User: The target is a sensor of blue light using FAD, from Erythrobacteraceae.

Target sequence: MEQVLYSSIARKGLGSDEVFTIIQTASRLNPQRDITCFLIFRDGRFLQLVEGPGHELDRLIDDLLGDPRHHSLEVLERTQIDARSFPNWRMKRVSRSTGQSALDEIREGLSSNPSGEAVMDAIDEFLETTAA

Starting minibinder: QDEYVYVYIENGYIFLKIDEDGGPIQMDLDDAKEFLEELEKGQGKNTSKVYKQAIKKLKEAIKELESQ

The two are predicted to dock like this:
């Protein structure tokens, strides 16, 4: 079981409906691949955490690298985990303002992950470097 | 026959999906309100029936969840 945090940049001029369609494609496939995840879209940038079997995450990343609707995909953290941090999140979209309850849920879910502090630091850095 | 967007509420979350077996996007109430603001800001640039249905149905689901 692996957990991967990655970011990417949406193609310039991509509309909100197109962003929604990108998220929907992942959401359709995730249950079939045993993947749980959350996503933040902010200031034209995606930040996503995905959890699942390593080979399914590799396939997902390969699919994402070939998707022309975004670019500059960057893996920020990749960790082996014993249990999912977010077992009930098939494709949770987290608000761009990231209200206190959403961040608290993410922080609490990561608290049992050996690399959870590093993952949360990367999330905090993403939030600091993108406009609300 | 003219329905492209499906929205439902389950366990305090709003789920929204578009047409053609798109997967549902899971949002809590606050996330859904912010997503609605994003869609409404883009409305002048996108006049598709799918976009208009998404706004309408998301508004209805937010209102329903708030009443619970």
């Amino acid at each position: 079981m692996e957990q991967v945090l990655y970011s990417s940049i949406a193609r310039k001029g991509l509309g909100s409906d197109e962003v929604f369609t990108i998220i929907q494609t992942a959401s359709r496939l995730n249950p079939q691949r045993d993947i749980t995840c959350f996503l933040i879209f902010r200031d034209g940038r995606f930040l996503q955490l995905v959890e699942g079997p390593g080979h399914e995450l590799d396939r997902l990343i390969d699919d994402l690298l070939g998707d022309p609707r975004h670019h500059s995909l960057e893996v920020l953290e990749r960790t082996q985990i014993d249990a999912r941090s977010f077992p009930n999140w098939r494709m949770k979209r987290v608000s761009r303002s990231t209200g206190q309850s959403a961040l608290d849920e993410i922080r609490e879910g990561l608290s049992s992950n050996p690399s959870g502090e590093a993952v949360m630091d990367a999330i905090d850095e993403f939030l600091e470097t993108t406009a609300a | 026959q003219d329905e492209y967007v499906y929205v439902y509420i389950e366990n305090g979350y709003i789920f929204l999906k578009i047409d053609e077996d798109g997967g549902p996007i899971q949002m809590d109430l606050d996330d859904a309100k912010e997503f609605l603001e994003e869609l409404e800001k883009g409305q002048g640039k996108n006049t598709s029936k799918v976009y208009k249905q998404a706004i309408k149905k998301l508004k209805e689901a937010i209102k329903e969840l708030e009443s619970q």

Expert: All structures and outcomes here are computed predictions, judged at the interface, rather than measurements.

User: The first candidate is Q26→E, E34→R and F35→Y. Binder Q26 pairs its backbone with target M91 and R93, E34 salt-bridges target R96, and F35 rests against target F20 and R93. Would swapping the start for this variant improve our hit?

Expert: No, a predicted setback, so the start remains the current lead. No reliable bound arrangement emerges. Placing arginine beside target R96 may cause repulsion, though no mutation is tested alone.

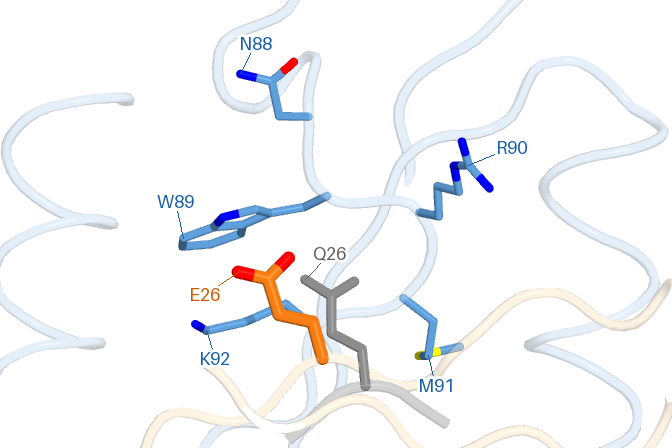
Q26→E near target M91 and K92, with the old side chain gray, the new one orange and target residues blue. The close-ups each come from a single predicted structure, whose polar contacts are dashed; some don't hold up in repeat predictions, and the text doesn't count them.

User: Binder I25, on the third strand, touches target F20, I23, Q24 and R93. Tell me whether I25→V gains or loses affinity.

Expert: It gains predicted affinity and becomes the current lead. Valine meets target I23, M91 and R93, and the binder shifts. Its G23 gains a backbone hydrogen bond with target S27 and its Y13 bonds to target E105, while salt bridges to target K92 disappear. The smaller side chain may let the strand settle differently.

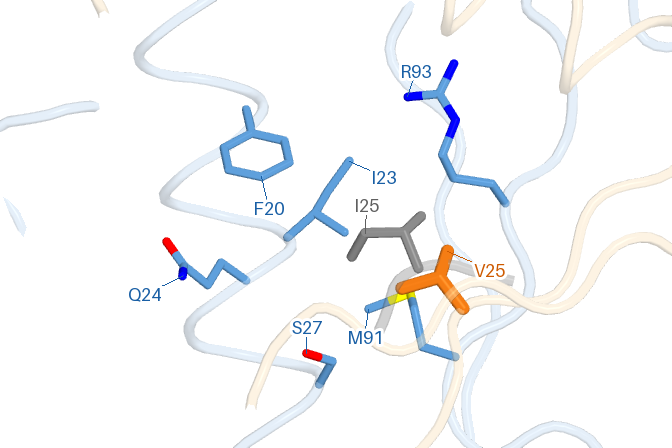
I25→V among target F20, I23, M91 and R93.

User: Binder V25 touches target I23, M91 and R93. On the second helix, Y51 meets target D17 and F20, and A54 also meets F20. Rate V25→W, Y51→R and A54→F as a modification.

Expert: Harmful, most likely, so the current lead stays. W25 adds contact with target F20, F54 keeps it, and R51 salt-bridges target D17. But the binder shifts and loses its new bonds to target S27 and E105, perhaps displaced by the added bulk.

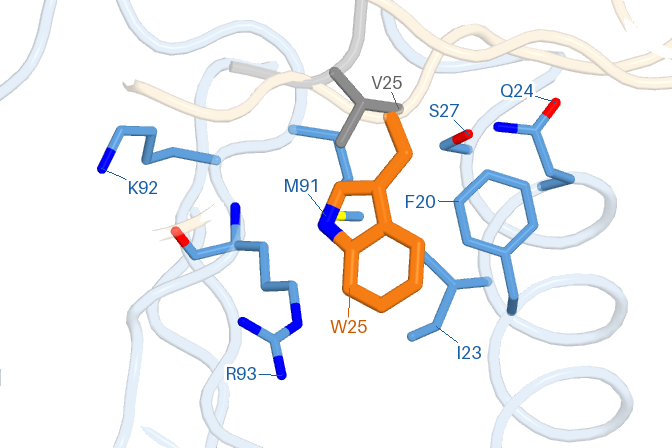
V25→W among target F20, I23, M91 and R93.

User: Binder D31, on the first helix, salt-bridges target R93 and bonds to the backbone of target S95. D21 has no stable partner, and E37 grazes target R96. Would D21→F, D31→N and E37→R improve on the current lead?

Expert: No, a large predicted setback, with no dependable placement. Removing acids and adding arginine plausibly suits this basic patch poorly.

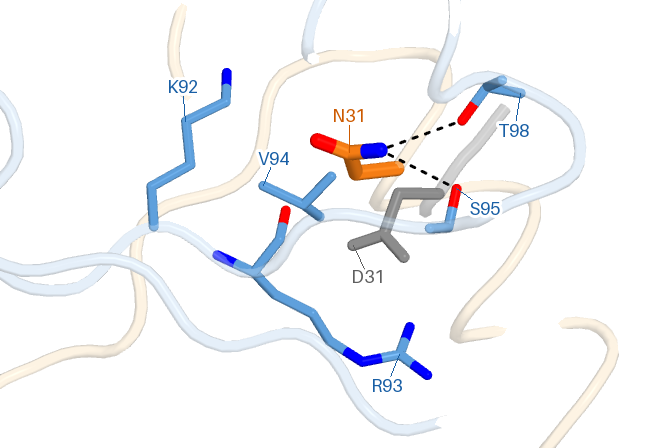
D31→N beside target K92, R93 and S95.

User: Binder Q26 pairs with target M91 and R93, E34 salt-bridges target R96, and K45 touches target D17. Does combining Q26→N, E34→D and K45→R gain or lose affinity?

Expert: It gains modelled affinity, and all three carry forward. N26 keeps the backbone pairing, D34 bridges target R93 and R96, and R45 bridges target D17. Binder D31 switches its salt bridge to target K92, while E38 loses its bridge to target R96. Better charge pairing may explain the gain, but the credit cannot be divided.

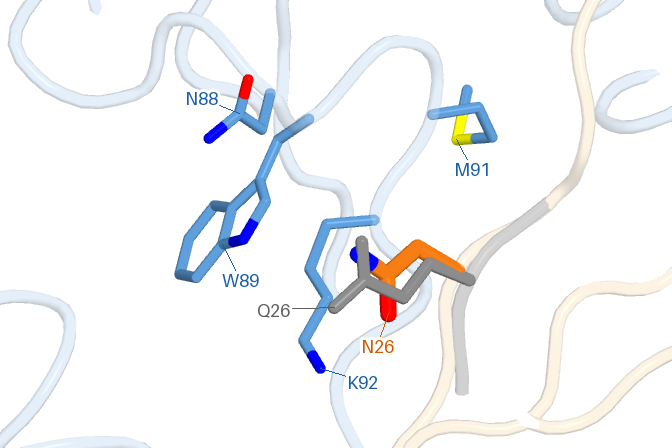
Q26→N beside target N88, W89, M91 and K92.

User: Binder G23 sits in a loop, bonded backbone to backbone with target S27. How would you rate G23→A?

Expert: Very harmful, by prediction, so glycine stays. Alanine keeps that bond and nestles against target S27, P31 and R90, while binder I18, D19 and M27 lose contact with target I23, R28 and R93, respectively. The loop may be disturbed, though the contacts hardly explain so large a drop.

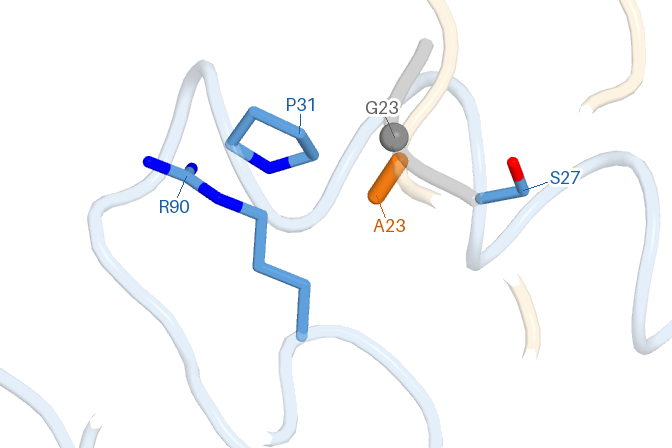
G23→A beside target S27, P31 and R90.

User: Binder G23 bonds to target S27, D31 salt-bridges target K92, and D34 bridges target R93 and R96. Would switching to G23→S, D31→F and D34→N improve our hit?

Expert: No, a severe computed setback, and the binder finds no convincing position. Losing both acids probably weakens its attraction to those basic side chains.

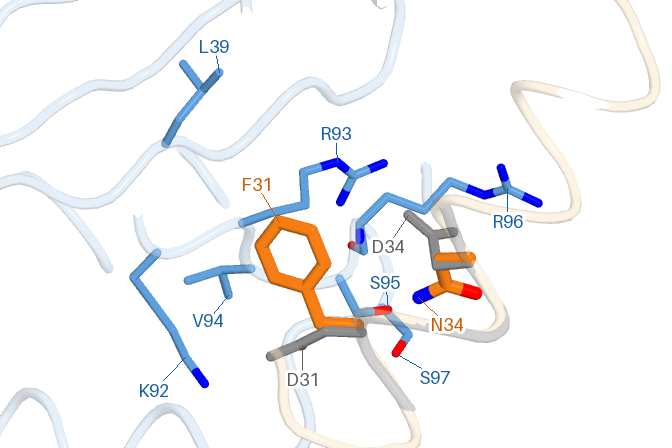
D31→F and D34→N, overlaid on the earlier pose, near target K92, R93 and R96.

User: Binder N26 pairs with target M91 and R93, G42 brushes target S16, and V50 touches target F20. Tell me whether N26→Q, G42→Q and V50→P gain or lose affinity together.

Expert: They lose much of the predicted affinity, leaving the contacts uncertain. Earlier leads tolerate Q26, so suspicion falls on proline disrupting the second helix or glutamine crowding position 42.

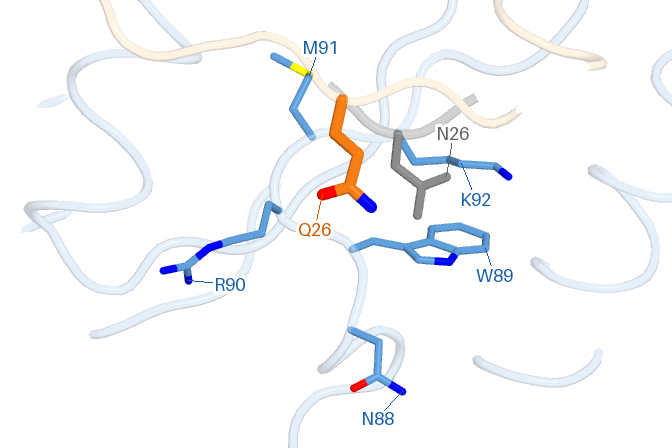
N26→Q near target R90, M91 and K92.

User: Binder E37 salt-bridges target R96, E38 bonds through its backbone to target S16, and L39 lies against target F20. Rate E37→D, E38→N and L39→W.

Expert: Strongly harmful, most likely, with no trustworthy complex. Tryptophan may be too large beside target F20, and the shorter polar side chains may reach their partners poorly.

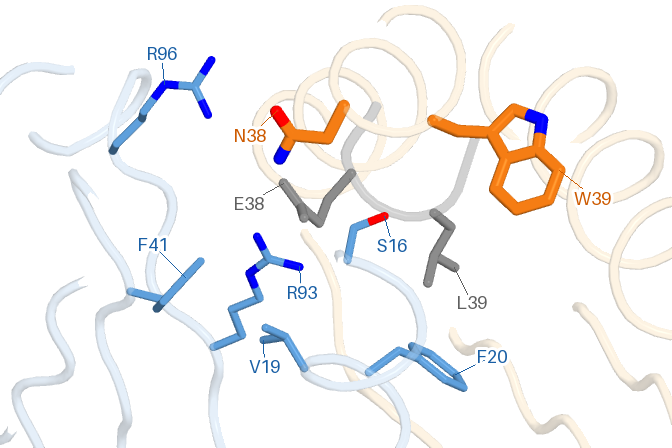
E38→N and L39→W near target S16, F20, R93 and R96.

User: Binder V7 and I62 have no lasting target contacts, while G23 bonds to target S27. Would V7→A, G23→A and I62→V improve on the current lead?

Expert: Yes, a predicted improvement, and this becomes the current lead. A23 keeps the bond and touches target R90. Binder D19 gains contact with target Q24, while R45 loses its salt bridge. Since G23→A alone fares badly, A7, V62 or both apparently compensate, perhaps through the binder's internal packing. Neither engages the target, so the contacts leave this unexplained.

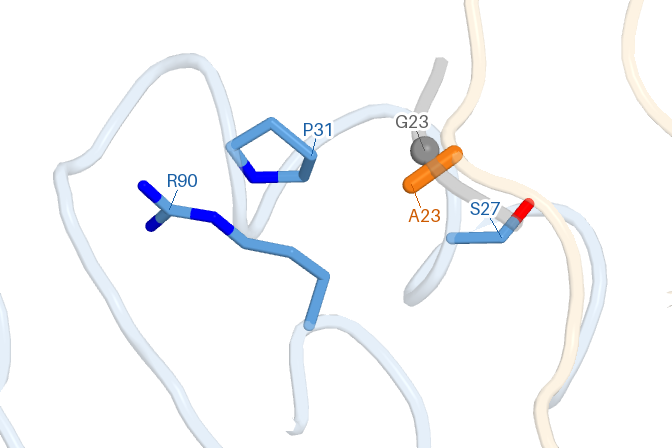
G23→A near target S27, P31 and R90.

User: Binder D31 and D34 form salt bridges across target K92, R93 and R96, and E38 bonds to target S16. Does a candidate with D31→A, D34→L and E38→Q gain or lose affinity?

Expert: It is expected to lose a great deal. A31 and L34 only skim the target, and binder E37 loses its bridge to target R96. Q38 hydrogen-bonds to target S16 and R93, which seemingly cannot replace the charge pairing.

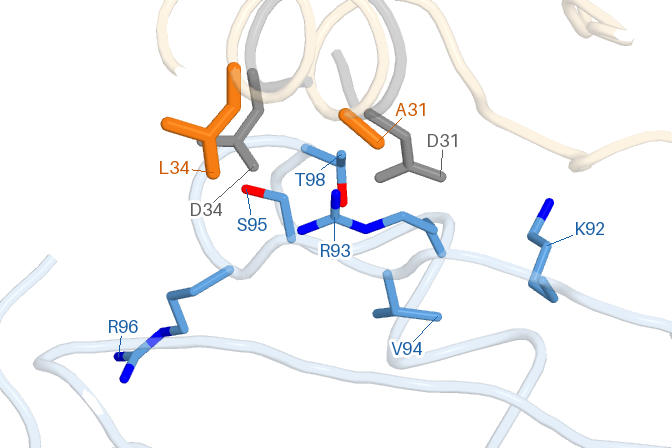
D31→A and D34→L beside target K92, R93, S95 and R96.

User: Binder A23 contacts target S27 and R90, N26 pairs with the target strand, and D34 bridges target R93 and R96. Would adopting A23→L, N26→A and D34→K improve our hit?

Expert: No, a major predicted setback, without a clear docking arrangement. Lysine facing the target's arginines is a plausible cause, although the other mutations may contribute.

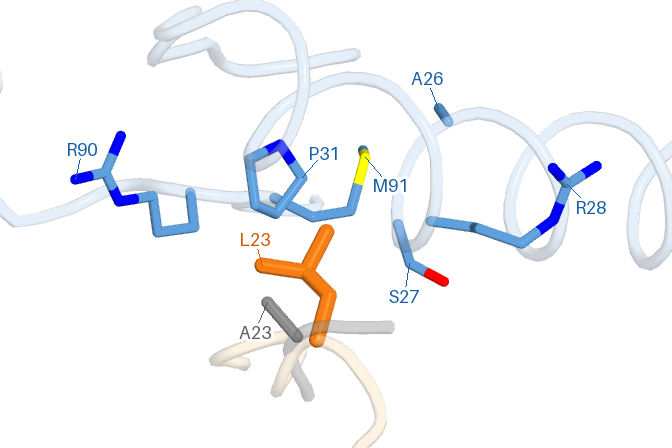
A23→L, overlaid on the earlier pose, near target S27, P31 and R90.

User: Binder D31 engages target K92 through S95, L39 touches target F20, and G42 grazes target S16. Tell me whether affinity rises or falls with D31→Q, L39→G and G42→Y.

Expert: Computed affinity falls sharply, and the binding geometry is unresolved. Glutamine removes a charge, while glycine gives up hydrophobic surface and may loosen the helix.

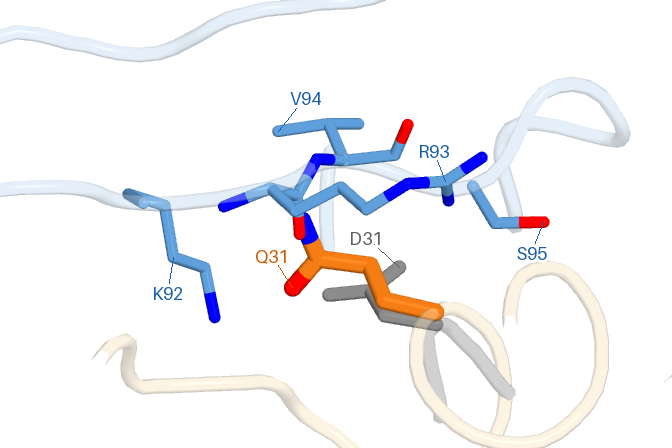
D31→Q, overlaid on the earlier pose, beside target K92, R93, V94 and S95.

User: Binder V25 touches target I23 and M91, E38 bonds to target S16, and L39 meets target F20. Rate V25→L, E38→T and L39→P.

Expert: Very harmful, most likely. L25 keeps the same partners and T38 bonds to target R96, but P39 leaves target F20 and only brushes S16. Binder F35 trades target I23 for F20. Proline may distort the first helix, though its effect is not isolated.

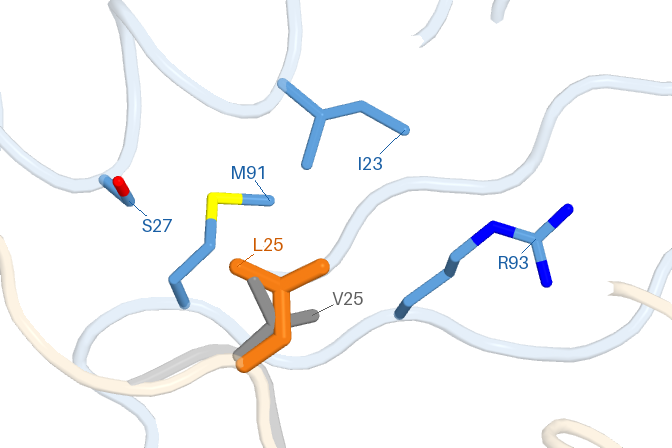
V25→L among target I23, S27, M91 and R93.

User: Binder D2 has no regular partner, A23 contacts target S27 and R90, and V25 touches target I23 and M91. Would D2→N, A23→E and V25→I improve on the current lead?

Expert: Yes, a modelled improvement, and all three are kept. E23 retains the backbone bond, touches target P31 and salt-bridges target R90. I25 meets target I23 and R93, while N2 stays unengaged. Binder D31 takes over the bridge to target R93 from D34, releasing target K92, and E38 bridges target R96. The new charge pair at 23 may drive the gain, so isoleucine itself need not beat valine.

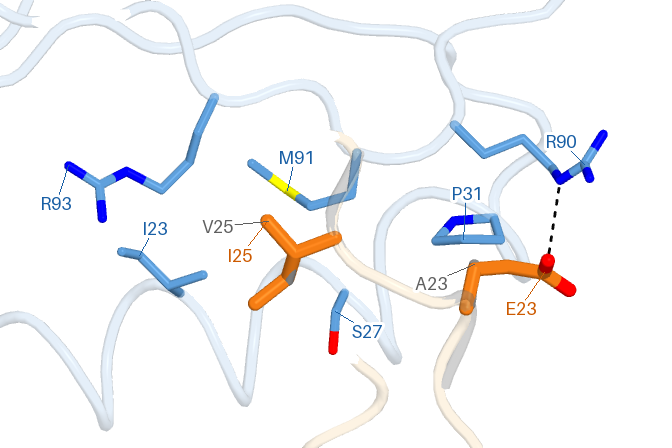
A23→E and V25→I near target I23, S27, P31, R90 and R93.

User: Binder F35 rests on target I23 and R93, E38 engages target S16 and R96, and L39 touches target F20. Do F35→L, E38→K and L39→T gain or lose affinity?

Expert: They lose heavily in predicted affinity. The binder sits differently, with L35 against target D17 and F20, K38 against D17, and T39 scarcely reaching it. Reduced hydrophobic bulk and a reversed charge may together undermine the earlier fit.

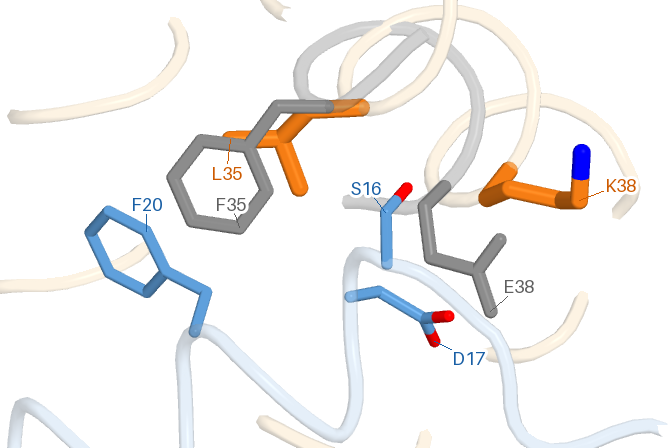
F35→L and E38→K near target S16, D17 and F20, with the old binder overlaid on the new pose.

User: Binder M27 touches target R93, L39 touches target F20, and Y51 covers target D17 and F20. Rate M27→Q, L39→I and Y51→V.

Expert: Highly harmful, by prediction, with no credible bound structure, so the current lead stays. The β-branched replacements may suit helices less well and cover target F20 poorly.

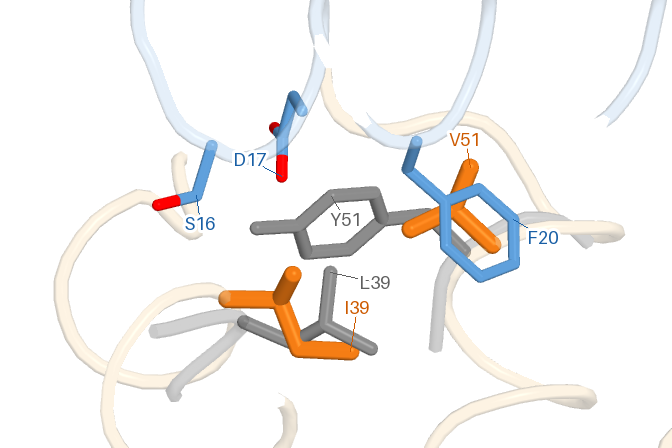
Y51→V and L39→I beside target S16, D17 and F20.

User: Which design comes out best overall?

Expert: The current lead, predicted to bind far better than the start. Its net mutations are D2→N, V7→A, G23→E, Q26→N, E34→D, K45→R and I62→V.

Final sequence: QNEYVYAYIENGYIFLKIDEDGEPINMDLDDAKDFLEELEKGQGRNTSKVYKQAIKKLKEAVKELESQ

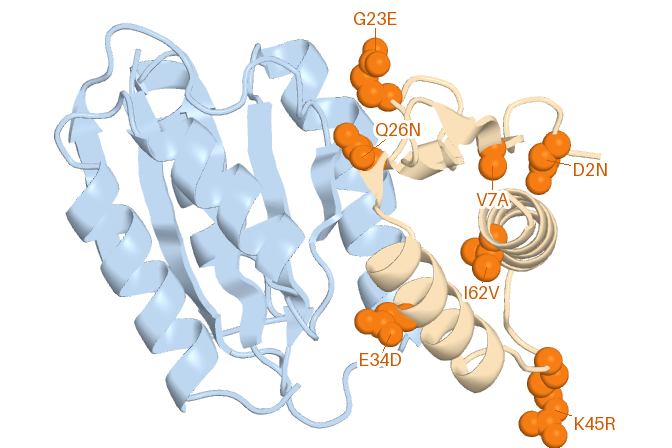
The final complex, with the target pale blue, the binder pale orange and side chains that differ from the start as orange spheres.

User: What does this target want from a binder?

Expert: The predictions favor a strand that pairs with target M91 and R93 through the backbone of binder position 26, where asparagine or glutamine fits, with valine or isoleucine at 25 against target I23. Binder position 23 bonds through its backbone to target S27, and glutamate there also reaches target R90. Alanine's effect at 23 depends on the rest of the binder.

They also favor acids at binder positions 31, 34, 37 and 38, facing target R93 and R96. Beside these lies a hydrophobic surface, with binder I18, L39, V50, Y51 and A54 around target F20, and binder F35 against target I23 and R93.

The modelled results argue against neutralizing or reversing those acids, putting proline in the helices, and crowding or stripping the surface around target F20. These warnings come from combined mutations, so they apply more firmly to each patch than to any single residue.